The target is a response regulator from Geobacteraceae: MATTMMLVEDDRDTLEILSVVLRRKYGDLKLCTAQNGREGVELFKERDADIVITDVNMPEMGGVAMVQAIRGIKPQVQFIFITADAGRATLEHSVGAGFQLDHYIEKPIDYRDLFSAIEQSLAKVTAMAPAGPAGTEAKAH

The starting design is an 88-residue minibinder: SEEEAIRLAEELLREAETMIRQNYEEFVIGGPEGSSEEENRRFFALEKKLLLRYIRSVMRKRIRNPRLADRLFEKLRREFTRFMDRLL

A model of the two together, with the target as the first chain:
């Protein structure tokens, strides 16, 4: 089962460069892309995703509404937020109580930060996967 | 002041060059294929475009004189282009 990443970004150039970077660095993962929050929710329902990388500052049905919808479907999804300015504060205010600390990456994007966030997210996705019968976490030991 | 605008432009240029070097290390090191040179050129063309767009936005917001902002941005753009060409 390959891990699926979804990238949501309304700026065409940013979407293109991030797609190139992610496909090259994580060629063994599935990557799907959307250009706005509505498309993001629809794509998530169609394809599922373990990690969602999204711009917080999308104008219409923005990142906030999409995050709320996706968390309602799959609470364990790992989010990586890309933000320009006060996008983090806006997101935290809008999502309200119960918002969990996720990864925030400021523009212009430092890819070291992006890759670190992805690696941490992948580790959490793997940790949430059920162990097999030979399970590493048999606990009895 | 013009001195402050020049200092801002120099700071933005150094920050952009640092960012590009760091991203080059991460992107090129993470790309093990020798046939990736076309993707490297594509990456740097897009990265240059996005960074210059960001820099122009910052300069226009913080430099009151629009003619000075444009003049300093053009100088910065030329210097950054030379830096990017050498990194190639």
């Amino acid at each position: 089962m390959a891990t699926t990443m979804m990238l949501v970004e309304d700026d065409r150039d940013t979407l293109e460069i991030l797609s190139v970077v992610l496909r090259r660095k994580y060629g063994d993962l599935k990557l799907c892309t959307a250009q706005n929050g509505r498309e993001g929710v629809e794509l998530f329902k169609e394809r599922d995703a373990d990690i969602v990388i999204t711009d917080v500052n999308m104008p219409e049905m923005g990142g906030v509404a999409m995050v709320q919808a996706i968390r309602g479907i799959k609470p364990q999804v790992q989010f990586i937020f890309i933000t320009a300015d006060a996008g983090r504060a806006t997101l935290e205010h809008s999502v309200g109580a119960g918002f969990q600390l996720d990864h925030y990456i400021e523009k212009p994007i430092d890819y070291r930060d992006l890759f670190s966030a992805i690696e941490q997210s992948l580790a959490k996705v793997t940790a949430m996967a059920p162990a097999g019968p030979a399970g590493t976490e048999a606990k009895a030991h | 002041s013009e001195e402050e605008a020049i200092r801002l432009a120099e700071e933005l240029l150094r920050e952009a060059e640092t960012m590009i070097r760091q991203n080059y290390e991460e992107f090129v090191i993470g790309g093990p294929e020798g046939s990736s040179e076309e993707e490297n050129r594509r990456f740097f063309a897009l990265e240059k475009k996005l960074l210059l767009r960001y820099i122009r936005s910052v300069m226009r917001k913080r430099i009151r004189n629009p003619r000075l902002a444009d003049r300093l941005f053009e100088k910065l753009r030329r210097e950054f282009t030379r830096f990017m060409d050498r990194l190639l």

The site has a hydrophobic middle formed by target I17, V20, V21, Y111 and F115, beside a loop running from K107 to D110. The target's acidic D11, D13 and E16 lie toward one side, and its basic R24, K25 and R112 line other edges. The binder meets this surface with two helices.

Every structure and every shift in binding described here is computed by a model, not measured. Each mutant is built on the working design, the best one so far, and compared with it.

## Mutant 1: L51P

Binder L51, in helix 2, rests against target P108. What happens with proline there?

Prediction: The change is predicted to weaken binding. P51 makes no lasting contact, and binder K49 and L50 lose their packing against target D13. Proline probably distorts the helix as well as removing a hydrophobic contact.

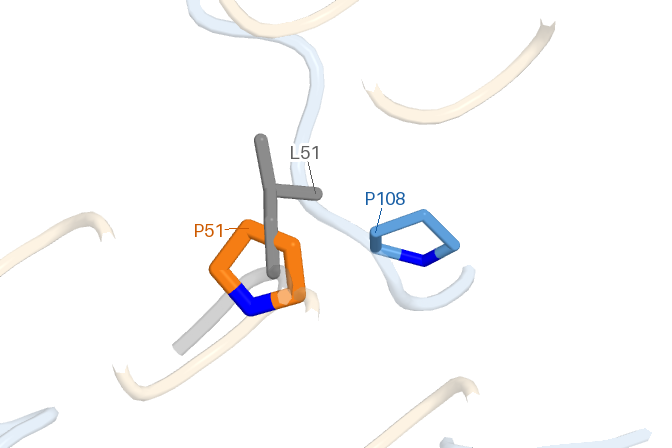
L51P beside target P108, with the old side chain in gray, the new one in orange and the target in blue. Here and below, any dashes link polar atoms that lie close in one sampled model; the discussion ignores those that don't recur across predictions.

## Mutant 2: N40S and L50A

Binder N40 hydrogen-bonds to target R24, while L50 lies against target D13 and I17. What does shortening both do?

Prediction: This mutant comes out behind. Neither new residue keeps a steady contact, so lost reach is the likely cause, though either change could be responsible.

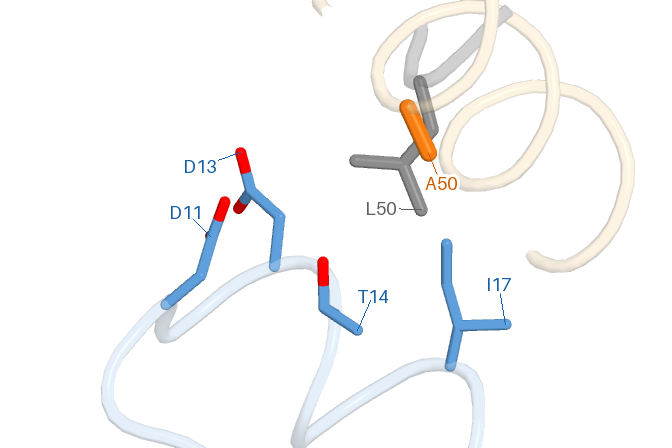
L50A with target D11, D13, T14 and I17.

## Mutant 3: E26K and R53A

Binder E26 touches target R112 and F115, and R53 forms salt bridges with target D11 and D13. What if one charge is reversed and the other removed?

Prediction: By the model, the mutant is less likely to bind. K26 touches only R112, A53 loses the salt bridges, and binder N23 drops its hydrogen bonds to the target backbone. Both changes plausibly spoil the charge match.

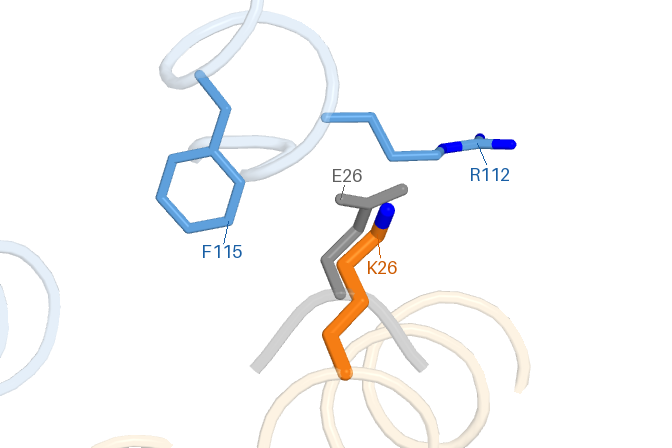
E26K with target R112 and F115.

## Mutant 4: F27Y

In helix 1, binder F27 sits against target V20, V21 and R24. Does adding a hydroxyl matter?

Prediction: Binding is expected to stay about the same, so F27 remains. Tyrosine touches the same residues, suggesting that the shared ring does the work.

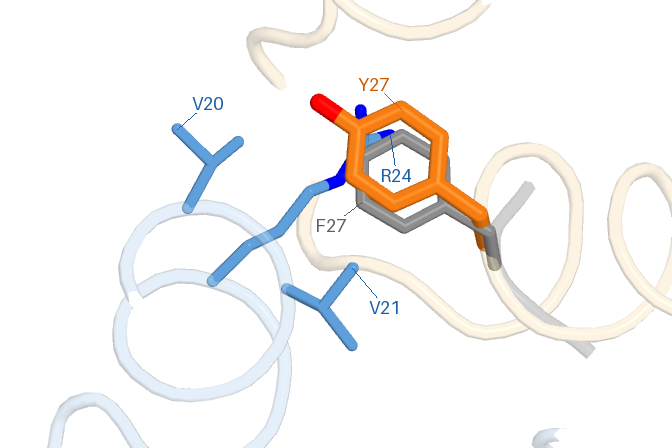
F27Y with target V20, V21 and R24.

## Mutant 5: L50V and Y54W

Binder L50 contacts target D13 and I17, and Y54, a turn along helix 2, contacts target P108. How do a smaller side chain at 50 and a larger ring at 54 fare?

Prediction: The pair is predicted to strengthen binding and enters the working design. Both residues keep their partners. Binder F43 adds target V20 and L46 adds target D13, while E26 loses target F115. The helix may sit more snugly, but neither change can be credited alone.

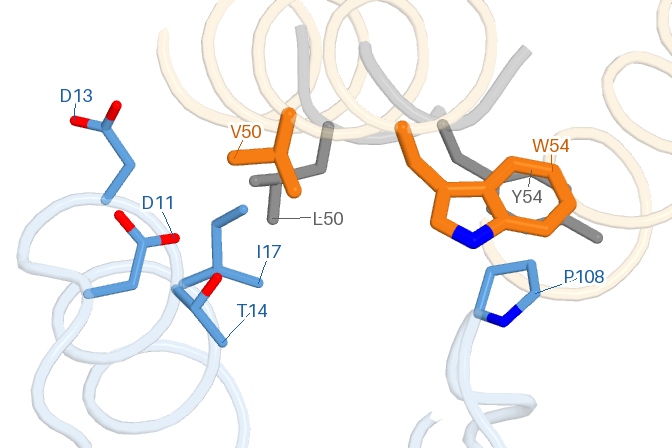
L50V and Y54W with target D13, I17 and P108.

## Mutant 6: M19F and N23D

Binder M19 touches target P108. Binder N23 leans on target Y111 and hydrogen-bonds to the backbone of I109 and Y111. What comes of putting in phenylalanine and aspartate?

Prediction: The mutant is far less likely to bind, and the model cannot place it reliably. Aspartate lacks asparagine's hydrogen-bond donor and phenylalanine might crowd the loop, but there are no dependable contacts to test either idea.

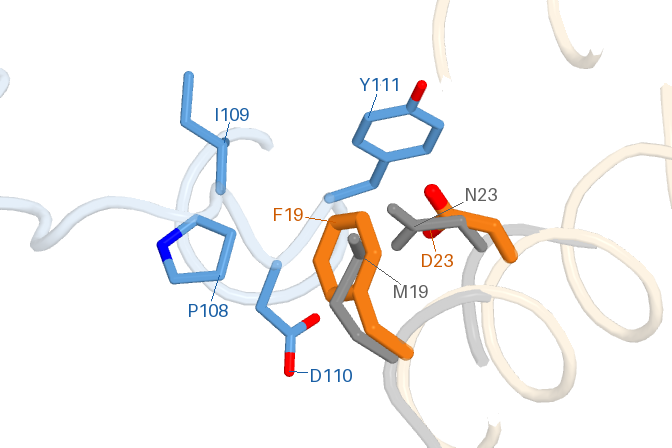
M19F and N23D, laid onto the earlier design's pose, with target P108, I109, D110 and Y111.

## Mutant 7: F27L and E47D

Binder F27 now touches target V20 and R24, with a backbone hydrogen bond to R24. Binder E47 lies against target I17 and hydrogen-bonds to Y111. How do smaller relatives compare?

Prediction: They come out behind. L27 shifts to target V21 and Y111, D47 keeps its hydrogen bond but leaves I17, and binder N23 loses its bonds to the target backbone. New contacts elsewhere, including a salt bridge from E26 to target K25, apparently cannot compensate.

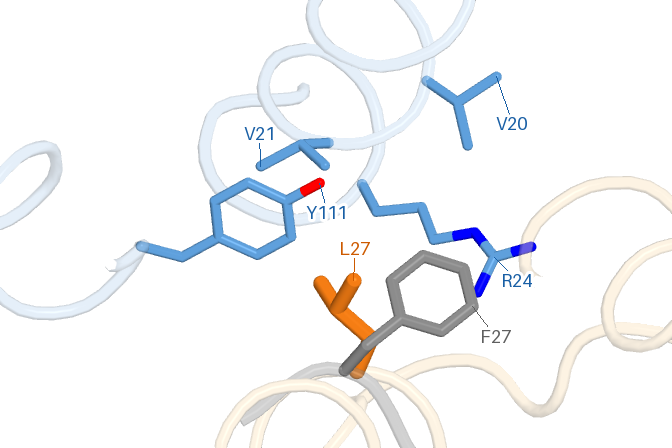
F27L with target V20, V21, R24 and Y111.

## Mutant 8: G30I

Binder G30, late in helix 1, has no steady contact with the target. What does isoleucine do here?

Prediction: The mutant comes out ahead and becomes the working design. I30 reaches target R24, K25 and F115, while binder F27 and E47 gain packing against target Y111. Isoleucine probably covers a patch formed by the F115 ring and the hydrocarbon stems of the basic residues.

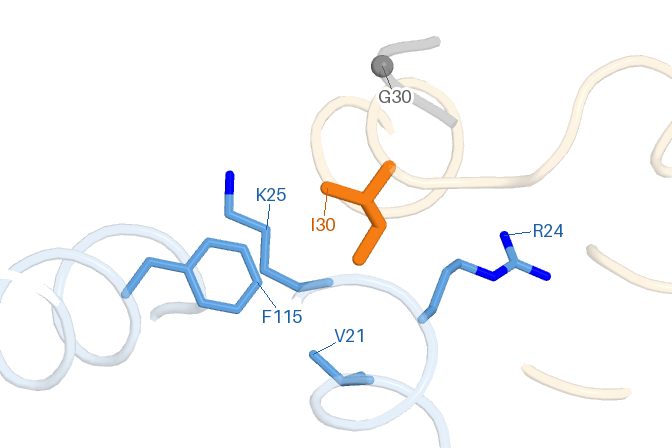
G30I, with the old binder laid onto the new pose, near target V21, R24, K25 and F115.

## Mutant 9: E26N, P32D and E47F

Binder E26 contacts target Y111, R112 and F115, and the loop residue P32 touches target R24. Binder E47 meets target I17 and Y111, hydrogen-bonding to the latter. What if all three change?

Prediction: Binding is predicted to weaken sharply. N26 only grazes R112, D32 loses contact, and F47 just brushes I17. The lost grip on Y111 is a likely cause, although the changes cannot be separated.

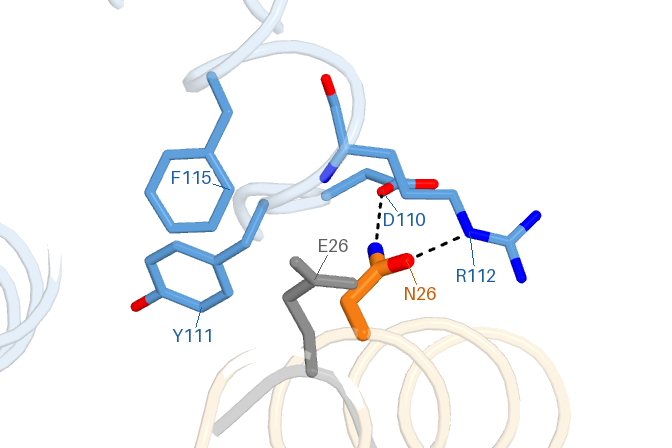
E26N with target D110, Y111, R112 and F115.

## Mutant 10: I30V

Binder I30 lies across target R24, K25 and F115. Does one carbon fewer make a difference?

Prediction: The valine version is less likely to bind, by the model. V30 holds none of those contacts, and binder F27 loses target Y111. Valine seems too short to reach the patch.

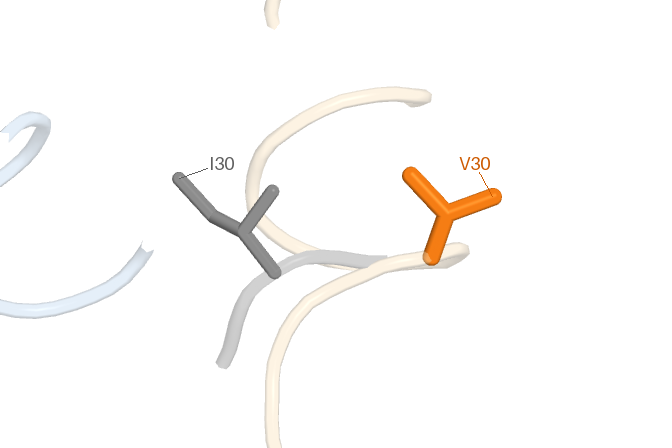
I30V, with the old binder laid onto the new pose and no target residue close enough to draw.

## Mutant 11: F43Y

Binder F43, in helix 2, covers target I17, V20 and V21. How does tyrosine do in its place?

Prediction: It comes out behind. Y43 gains packing and a hydrogen bond with target Y111 but leaves V20, and binder F27 and E47 lose their packing on Y111. The hydroxyl may unsettle its neighbours by more than the new bond repays.

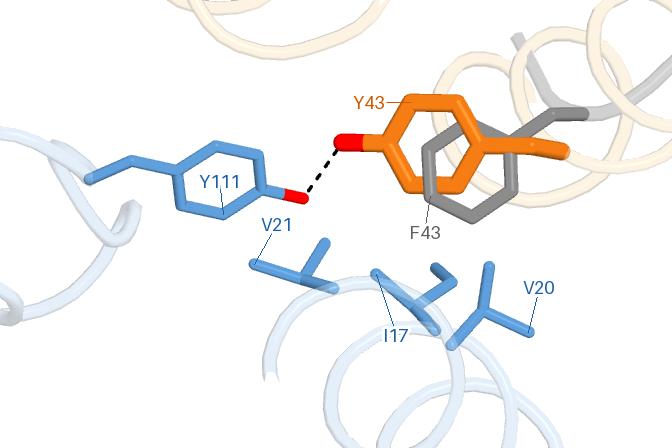
F43Y with target I17, V20, V21 and Y111.

## Mutant 12: Q22N and N23I

Binder Q22 hydrogen-bonds to target R112, and N23 to the target backbone at I109 and Y111. What follows from a shorter amide at 22 and a hydrophobic residue at 23?

Prediction: Together they are predicted to weaken binding. N22 still touches R112, and I23 meets target V21 and Y111, but the hydrogen bonds are gone. Packing alone appears a poor substitute.

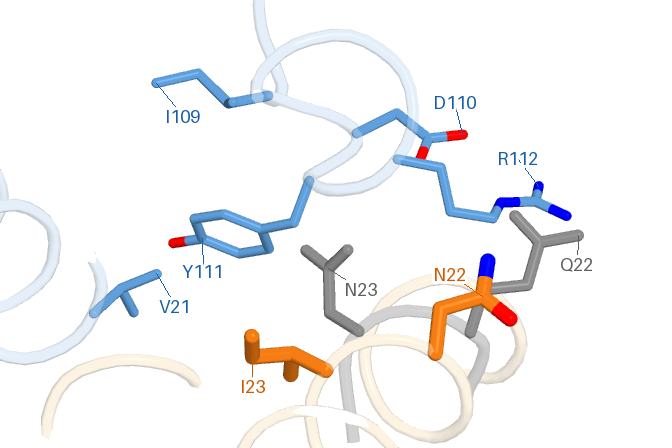
Q22N and N23I with target V21, I109, Y111 and R112.

## Mutant 13: E26I, I30L and P32S

Binder E26 touches target Y111, R112 and F115; I30 touches target R24, K25 and F115; and P32 also meets R24. How do isoleucine, leucine and serine compare?

Prediction: The result is about level, and the working design stands. I26 and L30 keep the same partners, while S32 lets go of R24. This suggests that packing matters more than negative charge at 26, and that leucine is long enough at 30.

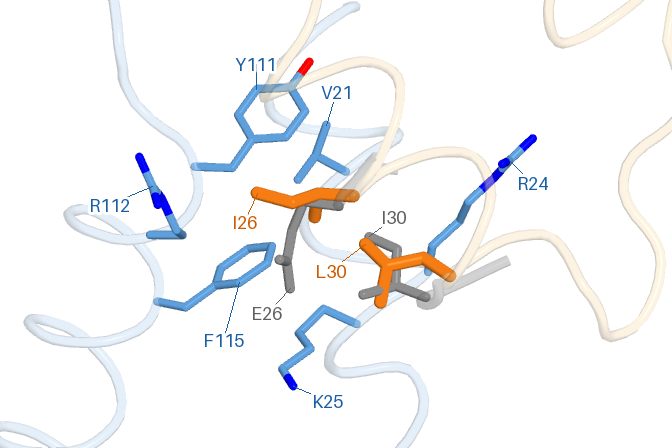
E26I and I30L with target R24, K25, Y111, R112 and F115.

## Mutant 14: P32D, F43Y and L46Y

Binder P32 meets target R24, F43 covers target I17, V20 and V21, and L46 lies along target D13, E16 and I17. What do an aspartate and two tyrosines bring?

Prediction: This mutant falls far behind. D32 has no steady partner, Y43 keeps only I17, and Y46 only D13. The bulkier side chains may stop helix 2 from seating properly.

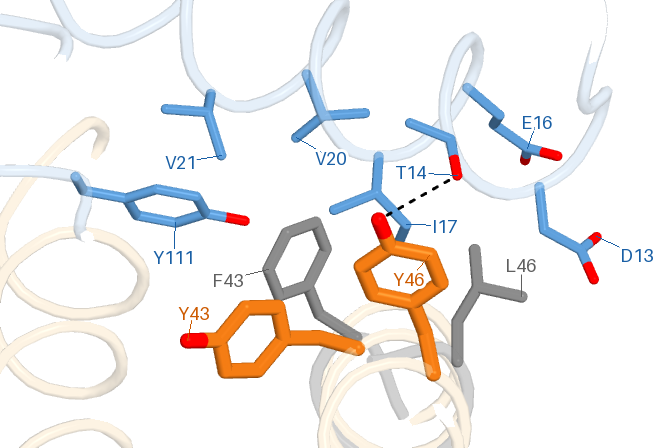
F43Y and L46Y with target D13, E16, I17, V20 and V21.

## Mutant 15: M19V, F27Y and R53K

Binder M19 touches target P108 and I109, F27 touches target V20, V21, R24 and Y111, and R53 pairs with target D11 and D13. What is the effect of three conservative changes?

Prediction: The model finds this mutant more likely to bind, and all three changes carry forward. V19 keeps P108, K53 keeps the salt bridges, and Y27 adds a hydrogen bond to R24. Binder E15 also reaches target P108. The new bond may help, but F27Y alone was neutral earlier, so the credit belongs to the set.

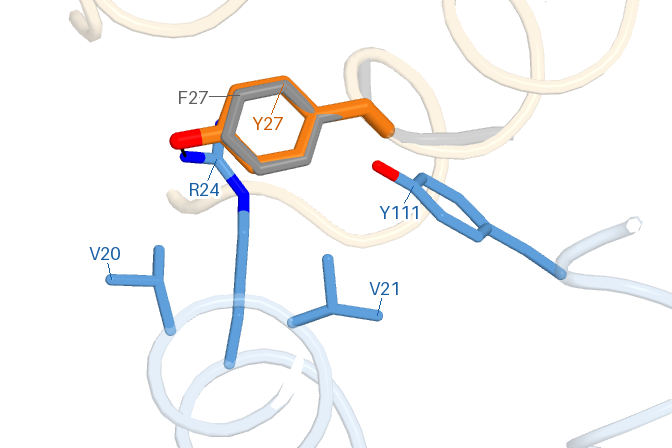
F27Y with target V20, V21, R24 and Y111.

## Mutant 16: E47L

Binder E47 rests on target I17 and Y111 and hydrogen-bonds to Y111. How does leucine fare in these largely hydrophobic surroundings?

Prediction: This single change is predicted to weaken binding greatly. L47 retains only I17, and binder Q22 and N23 lose their hydrogen bonds to the target too. Glutamate probably holds Y111 in a way that supports the wider polar network.

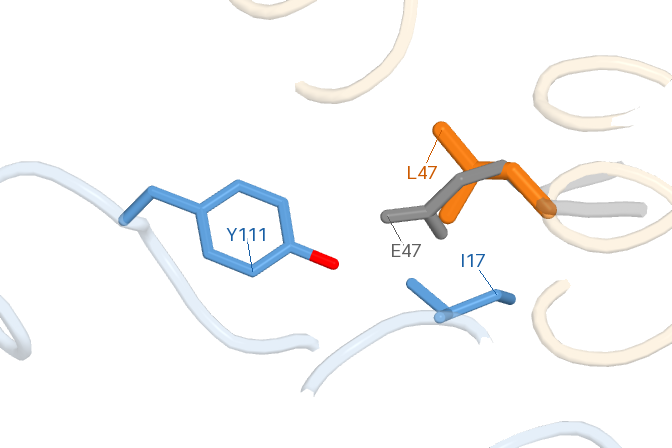
E47L with target I17 and Y111.

## Mutant 17: E26R, F43L and K49N

Binder E26 contacts target Y111, R112 and F115, F43 covers target I17, V20 and V21, and K49 forms a salt bridge with target D13. Where do arginine, leucine and asparagine leave the design?

Prediction: It comes out behind. R26 puts a positive charge beside R112, L43 loses V21, and N49 scarcely reaches D13. Salt bridges appear elsewhere, but repulsion and thinner packing probably outweigh them.

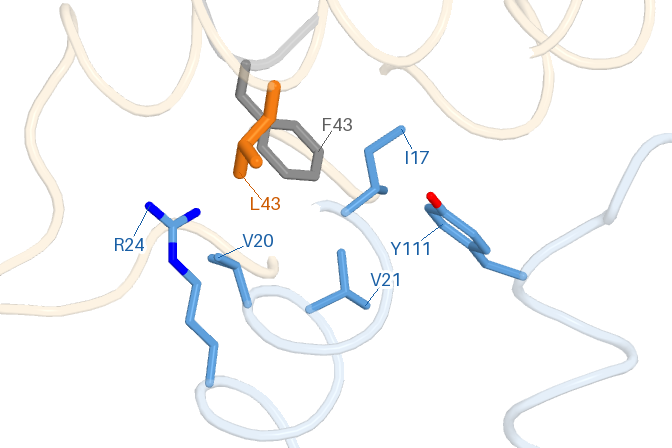
F43L with target I17, V20, V21, R24 and Y111.

## Mutant 18: E3A and Y24R

Binder E3 and Y24, both in helix 1, make no steady target contact. Does replacing them register?

Prediction: Modelled binding is essentially unchanged, and neither change is kept. The new residues also stay clear of the target, which probably explains the tie, although binder Y27 loses some contacts and I30 gains target V21.

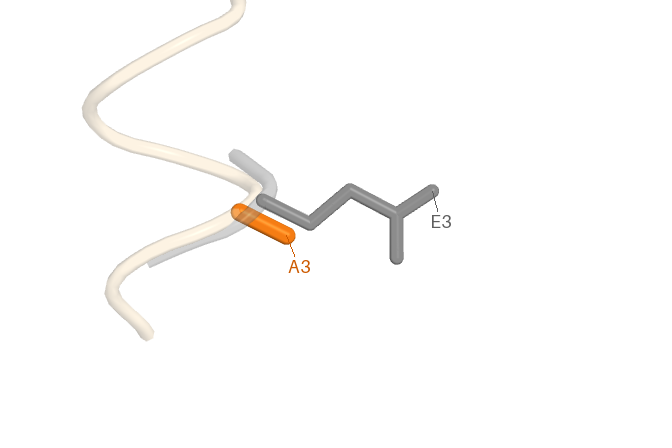
E3A, with no target residue close enough to draw.

## What this target wants

The best design is mutant 15, which carries M19V, F27Y, G30I, L50V, R53K and Y54W. It comes out far ahead of the start in the prediction, with a confidently modelled interface.

Its sequence is: SEEEAIRLAEELLREAETVIRQNYEEYVIIGPEGSSEEENRRFFALEKKVLLKWIRSVMRKRIRNPRLADRLFEKLRREFTRFMDRLL

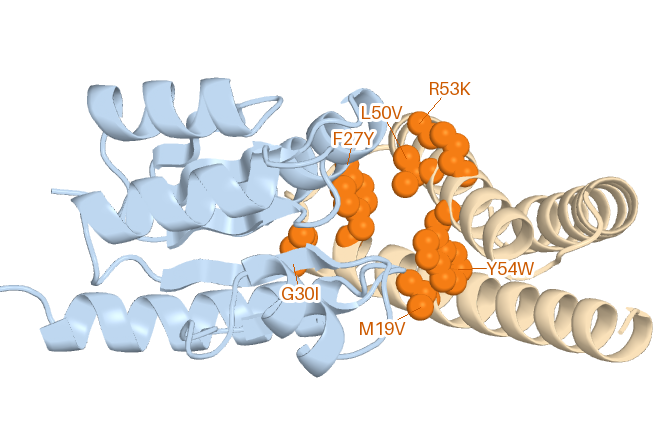
The final complex, with the target in pale blue, the binder in pale orange and side chains that differ from the start as orange spheres.

The predictions favor hydrophobic cover over target I17, V20 and V21: phenylalanine at binder position 43, an aromatic ring at 27, and aliphatic side chains at 46 and 50. At 30, isoleucine, or probably leucine, extends that cover to target R24, K25 and F115. Binder V19, L51 and W54 gather around target P108.

They also favor precise polar anchors. Binder E47 hydrogen-bonds to target Y111, N23 to the nearby target backbone, and Q22 to target R112, though only E47 was changed on its own. Positive residues at binder 49 and 53 match the acidic edge at target D11 and D13.

The model disfavors proline at binder 51, a short side chain at 30, tyrosine at 43 and, especially, a hydrophobic replacement for E47. Mutants with several changes also argue against replacing N23 or placing a positive charge at 26, beside target R112.